Side-chain substitutions at an antibody interface with a methyltransferase domain

A charged helical surface poses a difficult problem for a binder, which must cover the few nonpolar patches without stripping water from charges that it cannot pair. The site studied here, on a methyltransferase type 11 domain-containing protein from Hyloidea, was of this kind, and the binder was an antibody Fv. All structures and outcomes came from computational prediction rather than measurement, and real binding may differ.

Target sequence: MTEPIDLPPADCIINVCLLDIISNDQDDFIRNLRKFSKLLKPGGHFIFIGLLGITCFTLHKEKFHMLTYNEDFVRKAFIGEGFTIDFCEVKKRTAESDLTDYKGVIFIAAHKQK

Starting design: VH: QVQLVQSGAEVKKPGSSVKVSCKASGGFSDYSIASWVRQAPGQGLEWMGWIRPATGATNYAQKFQGRVIITADESSNTAYMELNSLKSEDTAVYYCAKMWFFDPSLPDDDDLEDFNIWGQGTMVTVSS VL: DIVLTQTPLSLPVSLGDQASISCRSSQSLANEFGDNELHWYLQKPGQSPKLLIYKASNRFSGVPDRFSGSGSGTDFTLKISRVEAEDLGVYFCSQDKFGPLITFGAGTKLELK

Residues were numbered sequentially along each chain, not by an antibody scheme. Binder residues are marked VH or VL, and unmarked residues belong to the target. The site centred on a helix bearing acidic E71, D72 and E81, basic R75 and K76, and nonpolar F73, A77, I79 and G80. It was flanked by the T68–N70 loop and a second helix bearing D27 and I30. Each mutant was built from, and compared with, the best design so far, termed the baseline.

1. When VH R52K with VL E32G/F33L/F98L was assessed, the predicted effect was detrimental. In the starting design, VH R52 formed a salt bridge with E81 and hydrogen-bonded to the G80 backbone. VL E32 and VL F33 lay against the loop around N70, while VL F98 covered E71, D72 and R75. The mutant could not be placed reliably on the target. Shrinking so many contacting side chains probably removed too much surface, but no single substitution could be blamed.

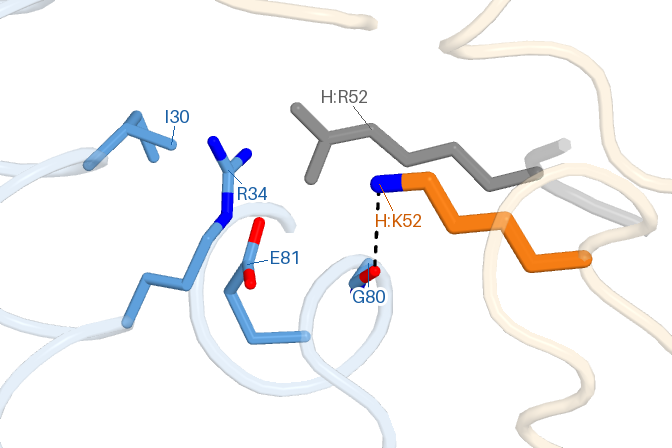
VH R52K near target I30, R34, G80 and E81, with the old side chain in gray, the new one in orange and target residues in blue. In every panel, a dashed line is a polar contact in that particular model; the description keeps to bonds found in a majority of the models.

2. VH F101L made predicted binding stronger. The phenylalanine, in CDR-H3, had rested on K76, I79 and G80, whereas leucine touched only K76. VL F98 lost its packing on D72, but VL D96 gained a salt bridge with K76. The smaller side chain may have left room for the lysine to reach this partner, a gain that could outweigh the lost surface. This mutant became the baseline.

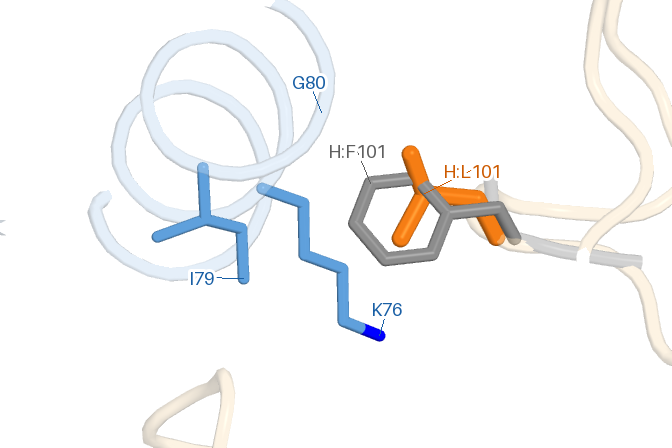
VH F101L with target K76, I79 and G80.

3. The VH A57V/L101F/L106Y and VL F60V mutant was predicted to be a far worse binder than the baseline. No dependable pose emerged. VH A57 had packed on G80, VH L101 on K76 and VH L106 on Q26, while VL F60 had no consistent contact. All three VH substitutions added bulk at the interface, so crowding was a plausible cause, though their effects could not be separated.

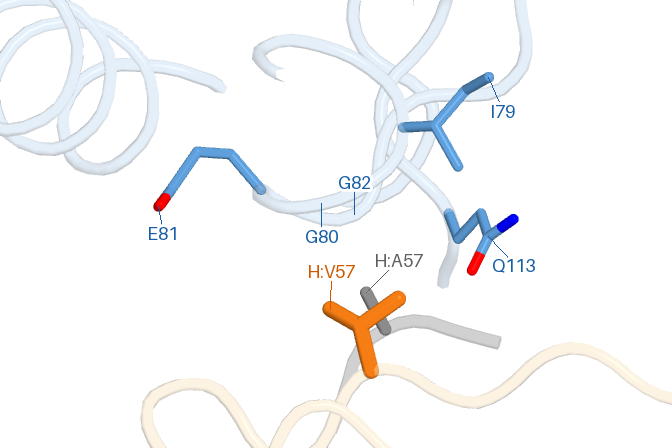
VH A57V with target I79, G80, E81, G82 and Q113.

4. VH W50Y made for a much worse binder in the model. The CDR-H2 tryptophan had packed on I79, and with tyrosine the complex had no well-defined arrangement. Although both residues are aromatic, the smaller, more polar phenol may have covered the isoleucine poorly or given less support to the neighbouring binder loops.

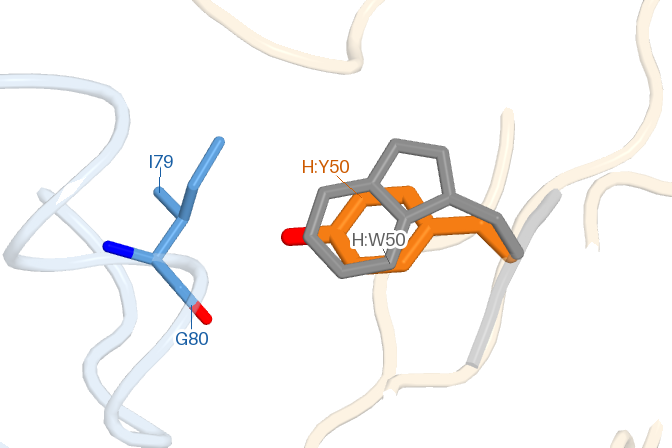
VH W50Y, laid onto the earlier design's pose, with target I79 and G80.

5. Relative to the baseline, VL E37S raised predicted affinity. The CDR-L1 glutamate had placed its negative charge close to D72, whereas serine made no lasting contact with the target. VL F98 recovered its packing on D72, and VL D96 gained a backbone hydrogen bond with K76. Relief of repulsion probably let the light chain settle against the helix. The substitution was carried into the new baseline.

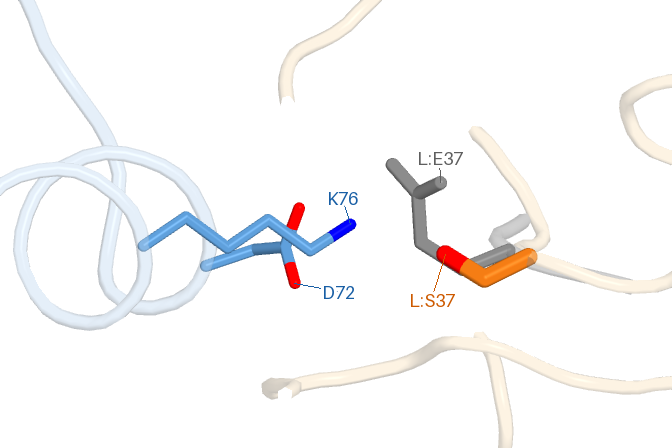
VL E37S with target D72 and K76.

6. On evaluation, VH F102L was predicted to be strongly detrimental. The CDR-H3 phenylalanine had sat among I30, F73, K76 and A77, spanning both helices. Leucine lay instead against Q26 and D27, and the binder shifted. VH L101 moved onto I30, but the hydrogen bonds from VH Y31 to D27 and from VH T58 to Q113 were lost. The broad ring appeared to have anchored the pose in a way that leucine could not.

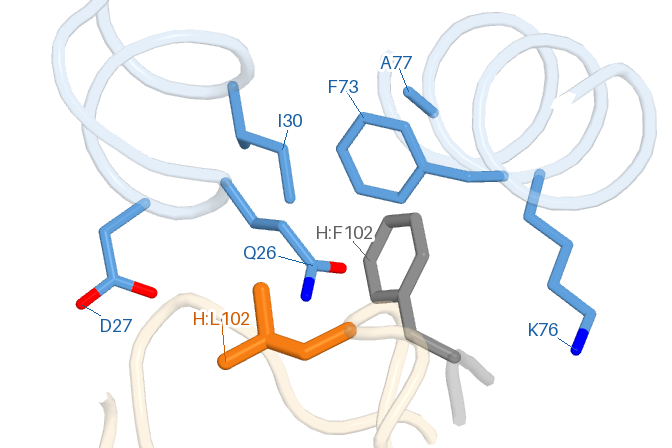
VH F102L with target Q26, D27, I30, F73, K76 and A77.

7. VH M99K made modelled binding much weaker. Neither residue touched the target consistently, so direct contacts did not explain the result. However, VL F98 lost its packing and backbone hydrogen bond with D72, and VL D96 lost its backbone hydrogen bond with K76. A charge at the base of CDR-H3 may have disturbed the packing that positioned the adjacent light-chain loop.

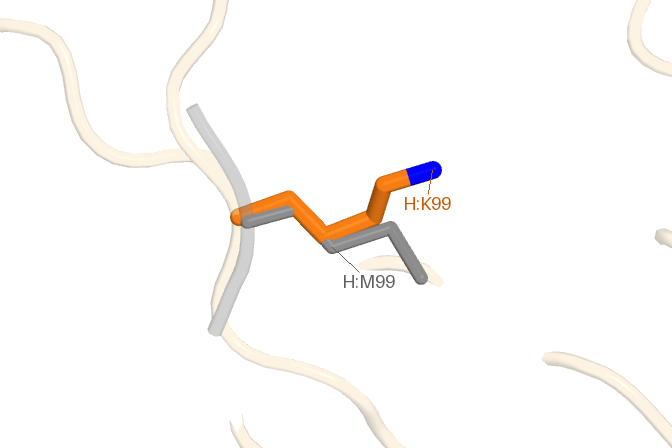
VH M99K, with no target residue close enough to be drawn.

8. The VH L101F mutant was expected to bind far less well than the baseline. The restored ring again covered K76, I79 and G80, and the residue also made a backbone hydrogen bond with K76. Yet the salt bridge between VL D96 and K76 disappeared. This mirrored mutant 2 and supported the inference that a ring here interfered with charge pairing at K76, despite its larger contact surface.

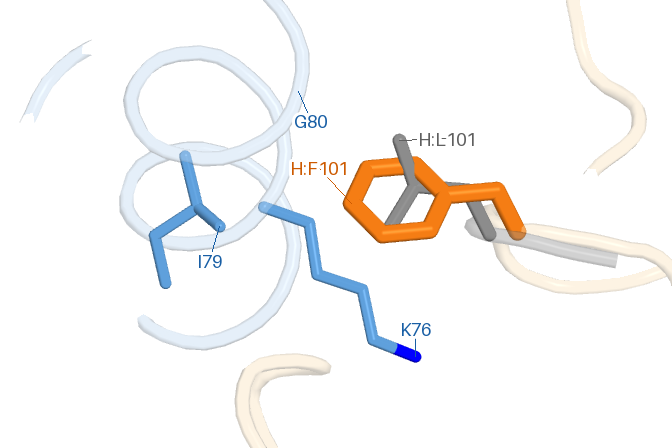
VH L101F with target K76, I79 and G80.

9. VL F33Q left the binder essentially unchanged in predicted strength. Phenylalanine had lain along T68, Y69 and N70, whereas glutamine touched only N70 and hydrogen-bonded to it. The polar bond apparently compensated for the lost packing, suggesting that this loop accepted either chemistry. The baseline kept its phenylalanine.

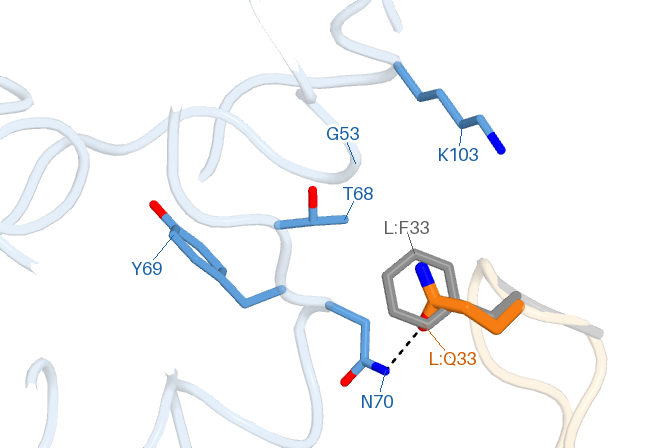
VL F33Q with target G53, T68, Y69, N70 and K103.

10. Compared with the baseline, VH D30A/R52K/L101D with VL F33Y sharply lowered predicted affinity. The model found no convincing pose. The substitutions removed the VH D30 carboxylate that had paired with R34, altered the VH R52 group that had paired with E81, charged the side chain resting on K76, and added a hydroxyl to the ring beside the T68–N70 loop. Their individual costs remained unknown.

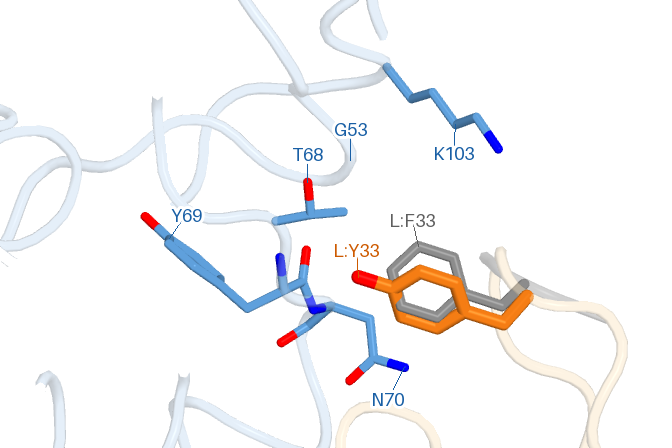
VL F33Y, laid onto the earlier design's pose, with target G53, T68, Y69, N70 and K103.

11. VH F102M was evaluated, and the prediction was unfavourable. Like leucine in mutant 6, methionine left the patch formed by I30, F73, K76 and A77 and lay against Q26 and D27. The hydrogen bonds from VH Y31 to D27 and VH T58 to Q113 were again lost. The penalty was smaller than with leucine, but together the results suggested that the patch required a ring's shape as well as hydrophobicity.

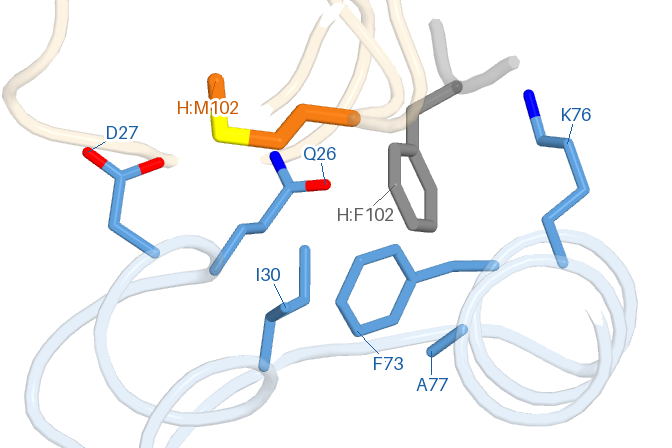
VH F102M with target Q26, D27, I30, F73, K76 and A77.

12. VH L101E greatly weakened computed binding. Leucine had packed on K76, and although glutamate might seem a natural partner for lysine, the mutant had no trustworthy pose. A carboxylate here may have been costly to bury, or repelled by VL D96, which already paired with K76. With the phenylalanine results, this pointed to a preference for a nonpolar side chain of moderate size.

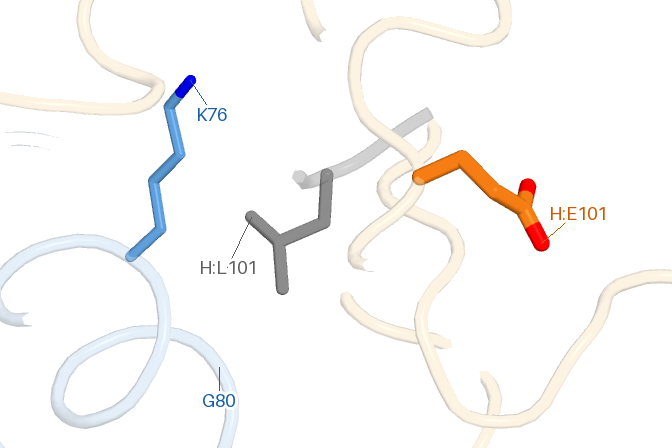
VH L101E with target K76 and G80.

13. The VH A57V/F102L and VL F98Y/G99R mutant was a far poorer predicted binder than the baseline. Its position on the target remained uncertain. VH F102L had been damaging alone and may have sufficed to explain this. Bulk might also have been unwelcome at VH A57, against G80, or at VL G99, which had just grazed D72, K76 and I79. The effect of altering the VL F98 ring over E71, D72 and R75 could not be distinguished.

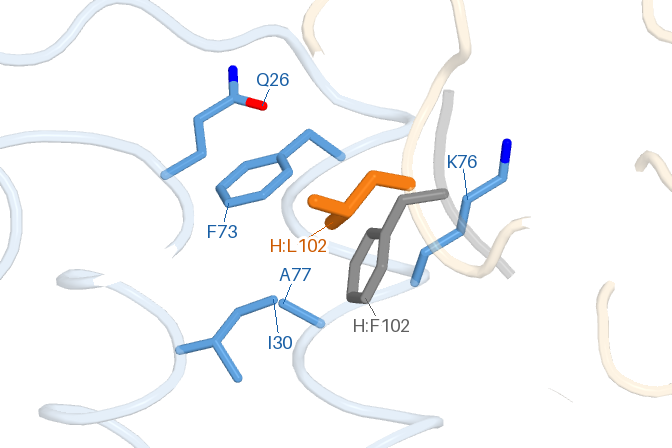
VH F102L with target Q26, I30, F73, K76 and A77.

14. VH R52L/L101F/P104G with VL N31S gave a worse binder by prediction. VH L52 still packed on G80 but could form neither the arginine's hydrogen bond to that backbone nor its salt bridge with E81. VH F101 contacted K76, while VH G104 and VL S31 only brushed the target. Elsewhere, VH D30 lost its salt bridge with R34, and VH D103 approached the like-charged D72. The lost polar bonds and the ring already disfavoured in mutant 8 were both plausible contributors.

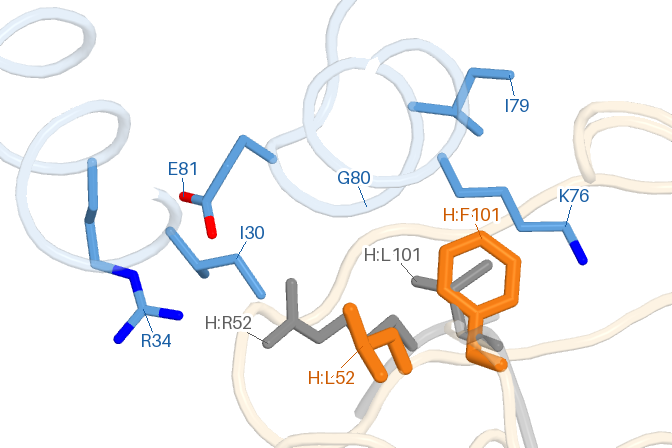
VH R52L/L101F with target I30, R34, K76, I79, G80 and E81.

15. VH R52N/L106P with VL F98Y/P100E increased predicted affinity over the baseline. VH N52 kept the hydrogen bond to the G80 backbone, giving up the E81 salt bridge but also removing a positive charge near R34. VH P106 relinquished the leucine's contacts with Q26 and F73. In CDR-L3, VL Y98 preserved the ring's contacts and added a hydrogen bond to E71, while VL E100 packed on I79, as proline had, and also paired with R75. VL D96 lost its salt bridge with K76, but VH D103 formed one with that lysine, despite lying near D72. Better polar complementarity probably explained the gain, although no substitution was isolated. All four entered the baseline.

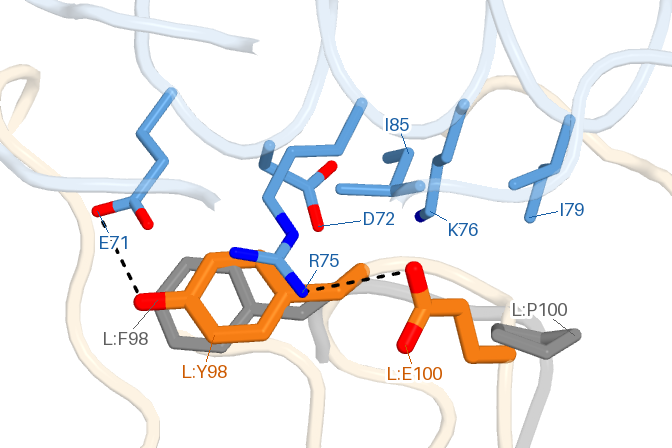
VL F98Y/P100E with target E71, D72, R75, K76, I79 and I85.

16. When VH Y31R/W50R/F102V with VL Y98K was assessed, the predicted effect was severely detrimental. VH R31 formed a salt bridge with D27 but lost the tyrosine's contact with I30. VH R50 scarcely reached I79, and VH V102 retained F73, K76 and A77 but not I30. VL K98 gave up the tyrosine's contacts with E71 and D72. Further salt bridges, from VL D96 to K76 and VL K97 to D72, apparently could not offset the combined loss of aromatic packing. The baseline was retained.

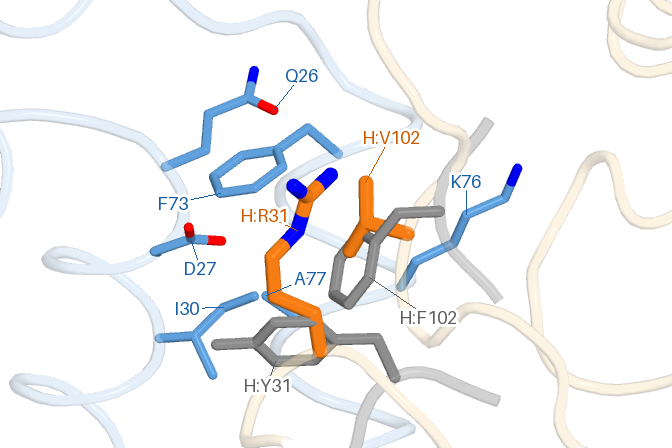
VH F102V/Y31R with target Q26, D27, I30, F73, K76 and A77.

The best design overall was mutant 15, which carried VH R52N/F101L/L106P and VL E37S/F98Y/P100E. It was predicted to bind far better than the starting design, with moderate confidence in the modelled interface.

Final design: VH: QVQLVQSGAEVKKPGSSVKVSCKASGGFSDYSIASWVRQAPGQGLEWMGWINPATGATNYAQKFQGRVIITADESSNTAYMELNSLKSEDTAVYYCAKMWLFDPSPPDDDDLEDFNIWGQGTMVTVSS VL: DIVLTQTPLSLPVSLGDQASISCRSSQSLANEFGDNSLHWYLQKPGQSPKLLIYKASNRFSGVPDRFSGSGSGTDFTLKISRVEAEDLGVYFCSQDKYGELITFGAGTKLELK

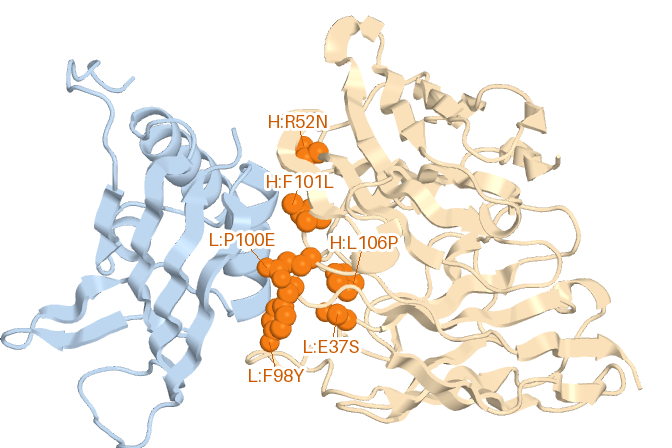
The whole final complex, with the target in pale blue, the binder in pale orange and side chains that differ from the start as orange spheres.

The predictions favoured a binder anchored by aromatic rings: phenylalanine at VH 102 against I30, F73, K76 and A77, and tryptophan at VH 50 against I79. Leucine suited VH 101 beside K76, and neutral serine suited VL 37 near D72. The best design also placed tyrosine at VH 31 over D27 and I30, tyrosine at VL 98 bonded to E71, glutamate at VL 100 opposite R75, and asparagine at VH 52 against the G80 backbone, although these were supported only in combination. VL 33 accepted phenylalanine or glutamine. The predictions disfavoured smaller or non-aromatic replacements for the two anchors, a ring or an acid at VH 101, an acid at VL 37, and lysine at VH 99. Charge pairs appeared most useful when they supplemented the aromatic packing rather than replacing it.